Biochemist: The target is a chemotaxis protein from Campylobacterales.

Its sequence is: MAIDNSSYDSLENTYVKIQEFFDKNQLKAEHSAMIVKHEELAELLESFDVEALEEQSKDINALHKQLDEIKEVSEKIVENLNDVGDSVSSATKVASGLDEVFLKITKIIV

The starting binder is: HELREYRRIRLMEMAEALIALLEDEGDPDSEEVREALREAREILAALENDDGDDDEFREKIKEIFRKIFN

The predicted pose of the binder on its target:
Amino acid sequence: MAIDNSSYDSLENTYVKIQEFFDKNQLKAEHSAMIVKHEELAELLESFDVEALEEQSKDINALHKQLDEIKEVSEKIVENLNDVGDSVSSATKVASGLDEVFLKITKIIV
Amino acid sequence: HELREYRRIRLMEMAEALIALLEDEGDPDSEEVREALREAREILAALENDDGDDDEFREKIKEIFRKIFN
Repeated sequence: MAIDNSSYDSLENTYVKIQEFFDKNQLKAEHSAMIVKHEELAELLESFDVEALEEQSKDINALHKQLDEIKEVSEKIVENLNDVGDSVSSATKVASGLDEVFLKITKIIV
Repeated sequence: HELREYRRIRLMEMAEALIALLEDEGDPDSEEVREALREAREILAALENDDGDDDEFREKIKEIFRKIFN
């Protein structure tokens, strides 16, 4: 049983990239939503278990499609972090992207 | 994936960020800001001494961020 953890790995990479952004930048009030949601992503990663999801799934193909969508959203977050605009716009786009990840995860996990 | 120690260090950094934001951007005459600062500083001190429940501290820090800045 080979488990594809690429969605987890992408979320973990997104987590690390957001932390790198925090390390490189002076944090301001406009970053507050991103700061909170970054910690919520850490909480998600602690419980995100693809093997468990596959064992409980009645439709593996639907699950894999949902996991691929989450991976795509997480990769877009990293792209937004790398955007040359890199100020309030980046923080807003990242926070919105994290909300989308959380919404999609809710449809799978809960 | 990993490590409880790493997660605690980052929670301390989050608390430090909160304190800095409250000091830099908070209204010093606001009782809400002063109470938030006191609470954030107590949490950071507890984290530095590994004293208390990190999960409770995490939720309190998130709540302060939302209340003051969101």

Structural biologist: The structures and the effect of each mutation are computed predictions, not measurements.

Biochemist: What does the first trial, K62R in the binder's third helix, do?

Structural biologist: It reduces predicted binding. Lys62 rests against the target's Val36 and pairs with its Glu43. Arginine keeps both and adds salt bridges to Glu39 and Glu40, but binder Met14 loses target Ile35, and binder Arg66 loses target Glu40. Those losses may outweigh the gains, and the starting sequence remains the working design.

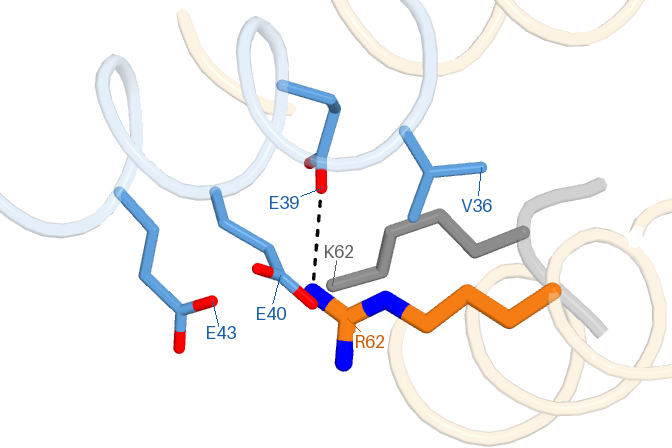
K62R, with the old side chain gray, the new one orange, and target Val36, Glu39, Glu40 and Glu43 blue. Only one of the repeated predictions is pictured each time, with dashes for its possible hydrogen bonds; a bond that most other predictions lack is treated as absent in the text.

Biochemist: And E25R, in the first helix?

Structural biologist: Predicted binding is reduced. Arginine turns a like-charge encounter with target Glu30 into a salt bridge, but gives up the glutamate's packing and backbone hydrogen bond with target Ala29. That close fit seems worth more than the charge pair.

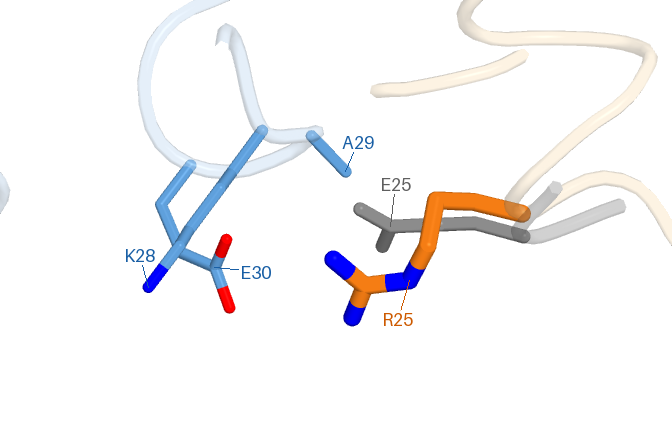
E25R beside target Lys28, Ala29 and Glu30.

Biochemist: What about R10Q with L21F, both in that helix?

Structural biologist: Together they greatly reduce predicted binding. Binder Arg10 starts out hydrogen-bonded to target Tyr15 and Gln19, and binder Leu21 lies against target Lys28. The mutant cannot be placed reliably on the target, and neither mutation can be blamed alone.

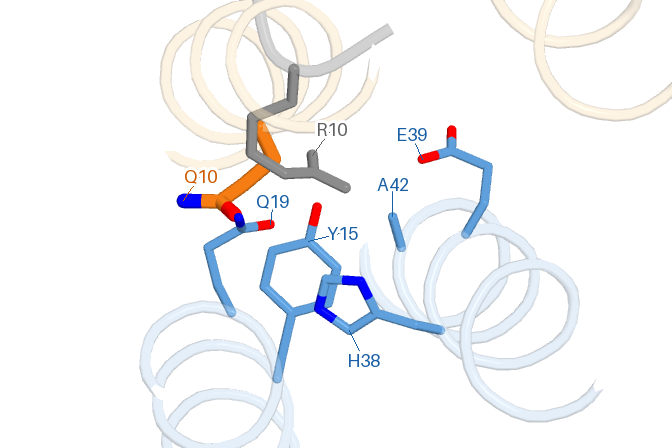
R10Q with target Tyr15, Gln19, His38, Glu39 and Ala42.

Biochemist: How does L21A fare by itself?

Structural biologist: Predicted binding is sharply reduced, again with no dependable model of the complex. Alanine is probably too short to fill the space leucine occupies against target Lys28.

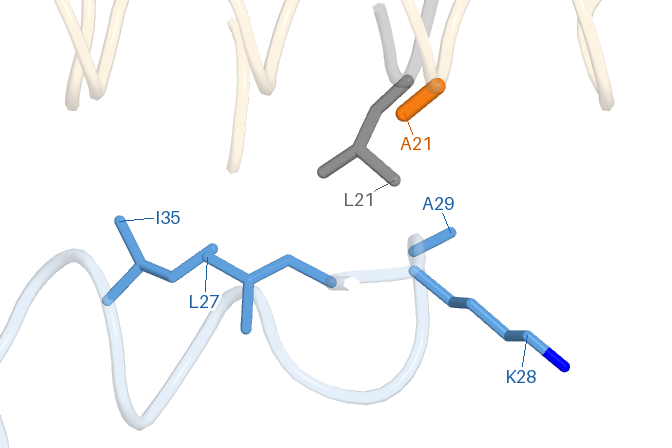
L21A near target Leu27, Lys28, Ala29 and Ile35.

Biochemist: What happens with L3P, at the start of the first helix?

Structural biologist: Predicted binding is greatly improved, and this becomes the working design. Leucine has no lasting contact, whereas proline sits against target Tyr15. Binder Arg10 also gains packing with target Ala42 and a salt bridge to Glu46. Proline is tolerated in a helix's first turn and stacks well on aromatic rings, so it may help seat this end of the binder.

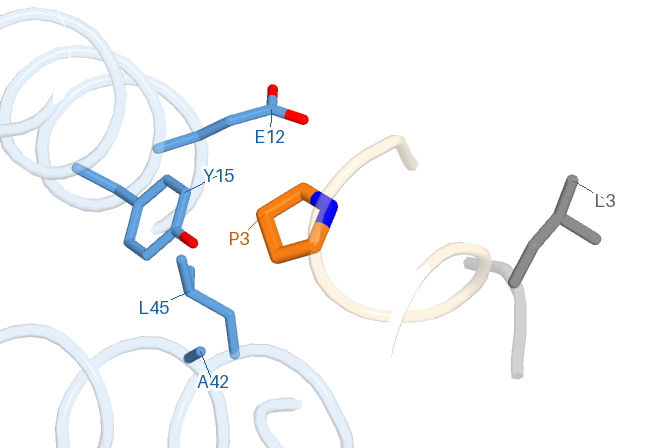
L3P, with the old binder laid onto the new pose, near target Glu12, Tyr15, Ala42 and Leu45.

Biochemist: And F65V, in the third helix?

Structural biologist: That reduces predicted binding. Phenylalanine spans the target's Ser32, Ile35 and Val36, while valine no longer reaches Ile35. Binder Ala17 picks up that residue, among other shifts, but binder Glu25 stops packing against target Ala29. The smaller side chain apparently covers this patch too thinly.

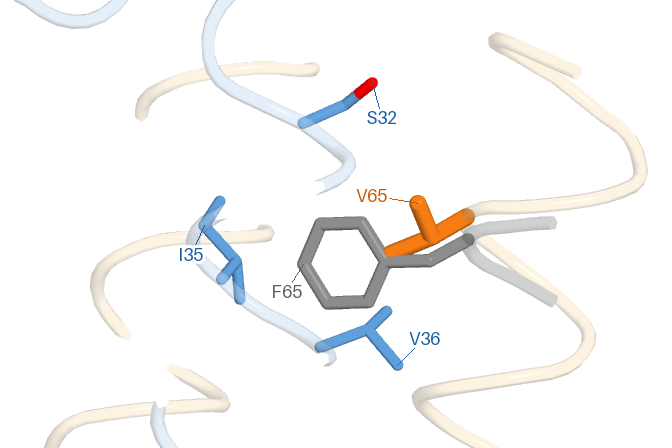
F65V facing target Ser32, Ile35 and Val36.

Biochemist: What does F65L do at the same position?

Structural biologist: Predicted binding is greatly reduced. Leucine keeps target Ile35 and Val36 but loses Ser32. Neither aliphatic replacement spans the whole patch, which suggests that the broad ring matters, though the contacts don't explain why leucine fares worse than valine.

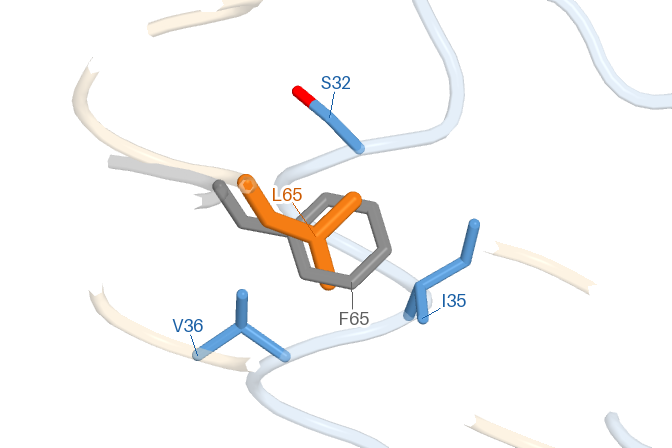
F65L alongside target Ser32, Ile35 and Val36.

Biochemist: How about P3Y?

Structural biologist: It reduces predicted binding by a wide margin. Tyrosine finds no stable partner where proline meets target Tyr15. Binder Arg10 loses target Glu39 and Ala42, with binder Arg7 taking over Glu39, and binder Lys62 no longer lies against target Glu40. Proline's shape, more than bulk, seems to be what suits this position.

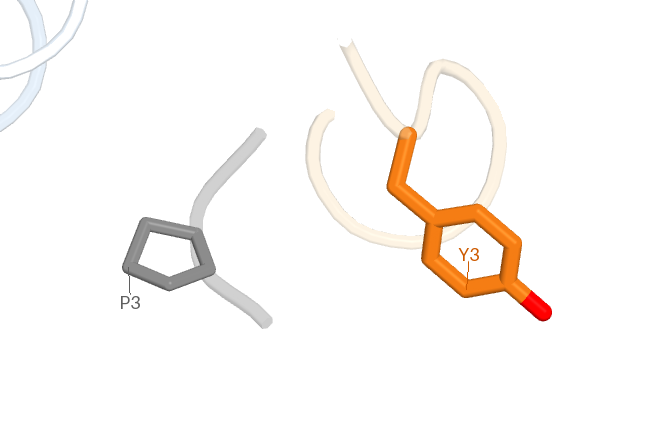
P3Y, with the old binder laid onto the new pose and no target residue near enough to draw.

Biochemist: What comes of the charge reversal R10E?

Structural biologist: Predicted binding is strongly reduced. In the working design, Arg10 bridges to the target's Glu39 and Glu46 and lies over its Ala42. Glutamate exchanges all that for a hydrogen bond to target Tyr15, and is probably repelled by this acidic surface.

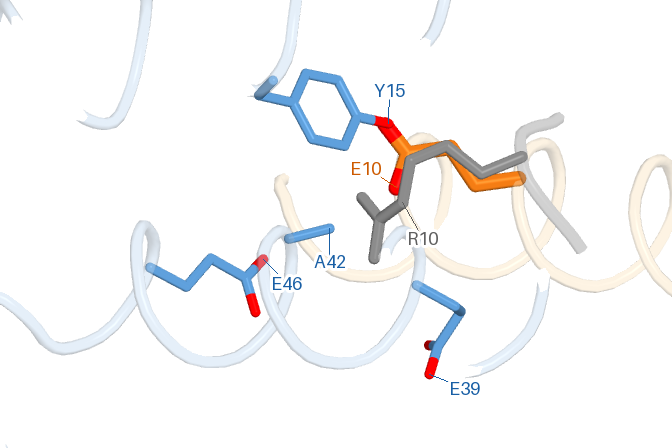
R10E among target Tyr15, Glu39, Ala42 and Glu46.

Biochemist: And E2S, in the N-terminal loop, with A17K in the first helix?

Structural biologist: Predicted binding is improved, so both join L3P in the working design. Position 2 makes no persistent contact either way. Ala17 only grazes target Leu27, whereas lysine nestles against the target's Phe22, Leu27 and Ile35, presumably using its long hydrocarbon stem. That makes A17K the likelier contributor, although the trial doesn't separate the two.

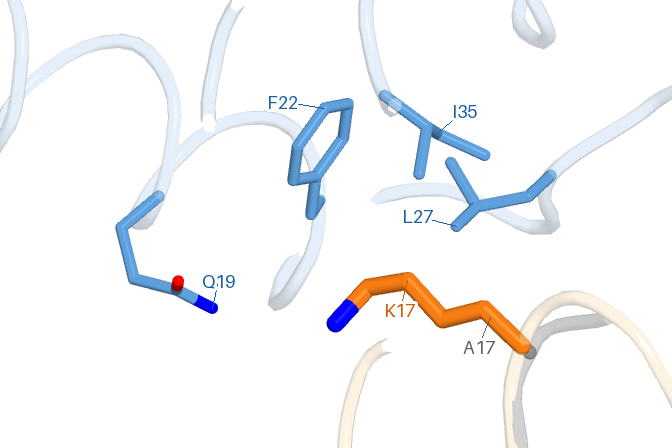
A17K with target Gln19, Phe22, Leu27 and Ile35.

Biochemist: What about R7E in the first helix with F69L in the third?

Structural biologist: The pair reduces predicted binding. Binder position 7 loses its salt bridges to target Glu43 and Glu46, although binder Lys62 picks up Glu43. Leu69 merely brushes target Ala29 and Ser32, which phenylalanine covers, and binder Glu25 comes close to the like-charged target Glu30. Either mutation could be responsible.

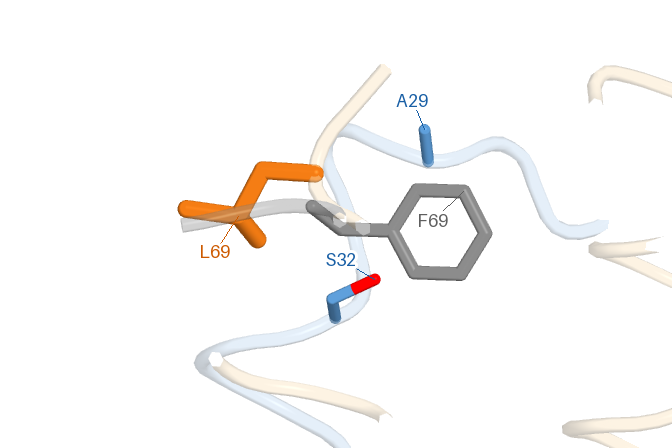
F69L opposite target Ala29 and Ser32.

Biochemist: How do R10M and K62M do together?

Structural biologist: Predicted binding is greatly reduced. Arg10 by now pairs with the target's Glu39, Glu43 and Glu46, whereas Met10 just leans on target Tyr15. Met62 keeps lysine's packing against target Val36 and Glu40 and adds Glu39, but cannot form the salt bridge to Glu40. Losing two positive charges opposite an acidic helix is the likely cost, despite a new bridge from binder Arg58 to target Glu39.

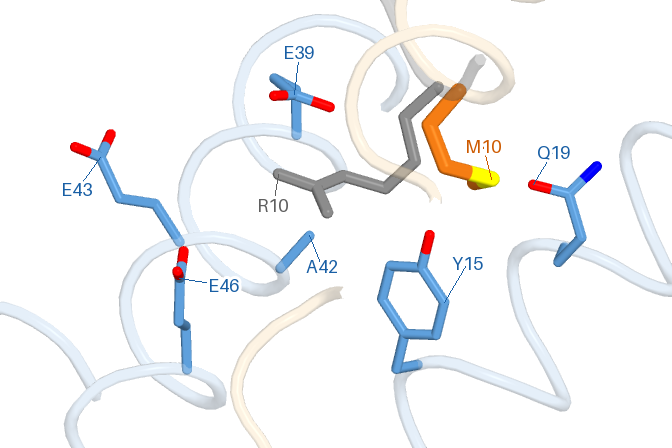
R10M with target Tyr15, Glu39, Glu43 and Glu46 among its neighbours.

Biochemist: And R10L alone?

Structural biologist: Predicted binding is reduced. Leucine only skims the target's Tyr15, Glu39 and Ala42, and arginine's salt bridges disappear. Binder Arg58 again pairs with target Glu39, while binder Arg66 loses target Glu40. A hydrophobic side chain seems a poor substitute for the charge here.

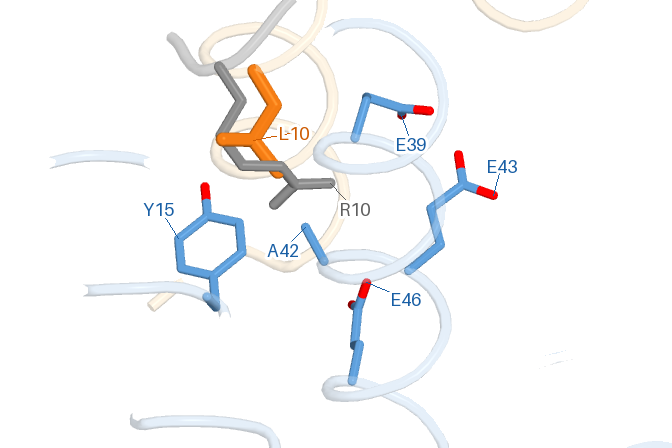
R10L near target Tyr15, Glu39, Ala42, Glu43 and Glu46.

Biochemist: What does H1N do, at the binder's N terminus?

Structural biologist: It leaves predicted binding essentially unchanged. Neither histidine nor asparagine engages the target consistently, and the working design keeps His1.

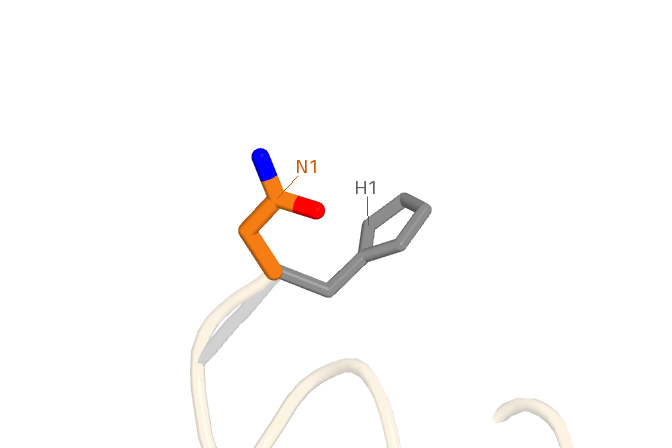
H1N, with no target residue close enough to draw.

Biochemist: And R7M with A36G, the latter in the second helix?

Structural biologist: Predicted binding is roughly unchanged, so neither is kept. Binder position 36 has no regular contact before or after. Methionine drops Arg7's salt bridges to target Glu43 and Glu46, and binder Leu21 slips off target Leu27. However, binder Arg58 gains bridges to target Glu39 and Glu46, which may compensate.

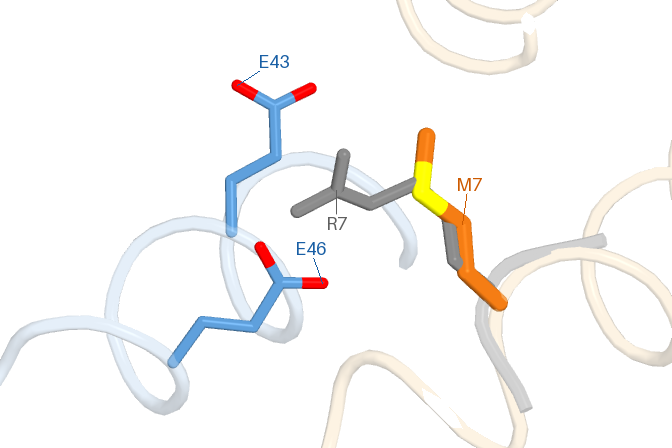
R7M beside target Glu43 and Glu46.

Biochemist: How about R66V, in the third helix?

Structural biologist: Predicted binding is about unchanged, and Arg66 stays. Valine loses the salt bridge to target Glu40 and makes no steady contact of its own. That bridge seems to add little, perhaps because binder Lys62 pairs with the same glutamate.

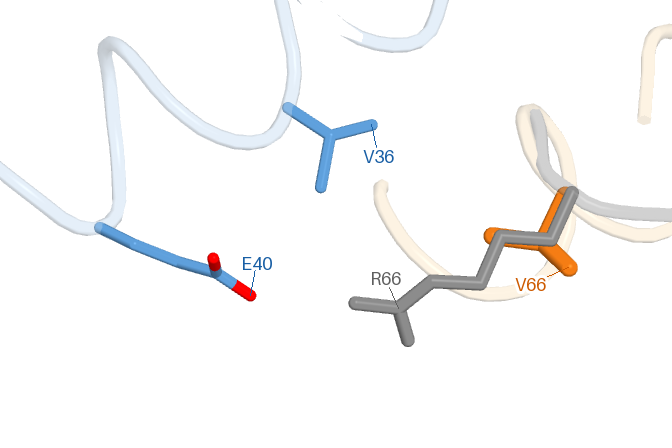
R66V with target Val36 and Glu40.

Biochemist: What happens with L21Q?

Structural biologist: It greatly reduces predicted binding. Leucine fits against the target's loop at Leu27 and Lys28. Glutamine stays on Lys28 and hydrogen-bonds to its backbone but loses Leu27, while binder Glu25 approaches target Glu30. The polar contact apparently cannot replace the hydrophobic fit.

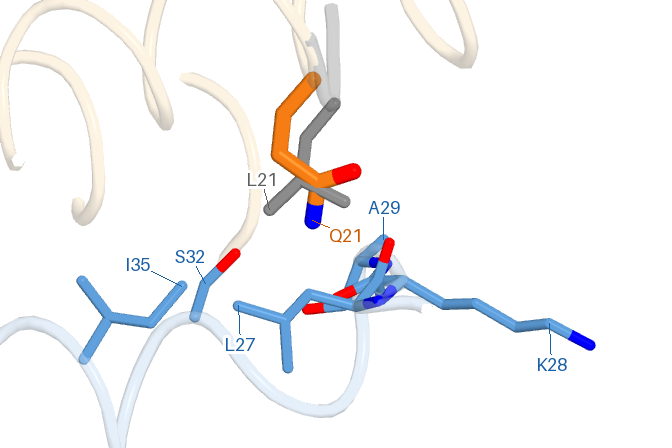
L21Q among target Leu27, Lys28, Ala29, Ser32 and Ile35.

Biochemist: Which design comes out best overall?

Structural biologist: The one carrying E2S, L3P and A17K, whose predicted binding is greatly improved over the start, with a confidently modelled interface.

Its sequence is: HSPREYRRIRLMEMAEKLIALLEDEGDPDSEEVREALREAREILAALENDDGDDDEFREKIKEIFRKIFN

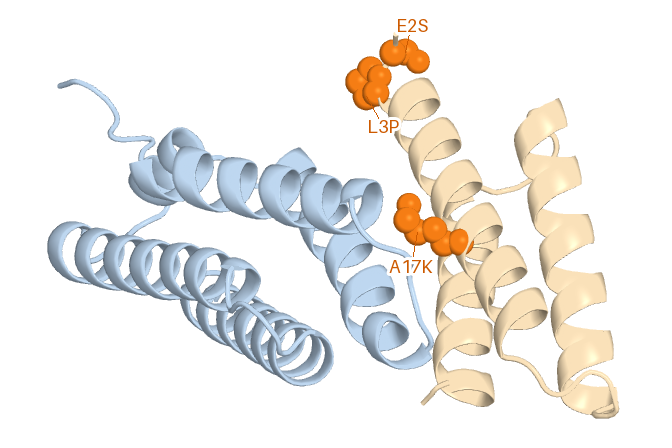
The whole final complex, with the target pale blue, the binder pale orange and the side chains that differ from the start as orange spheres.

Biochemist: So what does this target want from a binder?

Structural biologist: The predictions favor positive charge facing the target's Glu39, Glu43 and Glu46, above all from arginine at binder position 10. The salt bridges of binder Arg7 and Arg66 look more dispensable, and lysine does better than arginine at position 62. Proline is preferred at binder position 3, where it may help seat the first helix.

They also favor close nonpolar packing: binder Leu21 on the target's Leu27 and Lys28, binder Phe65 across its Ser32, Ile35 and Val36, and probably a long side chain such as lysine at binder position 17, reaching target Phe22. Binder Glu25 is worth keeping for its hydrogen bond to the backbone of target Ala29, as is binder Phe69, on weaker evidence.

In the binder, the predictions argue against acidic or neutral residues at position 10, small or polar ones at 21, smaller aliphatic ones at 65, and new salt bridges that come at the expense of existing packing.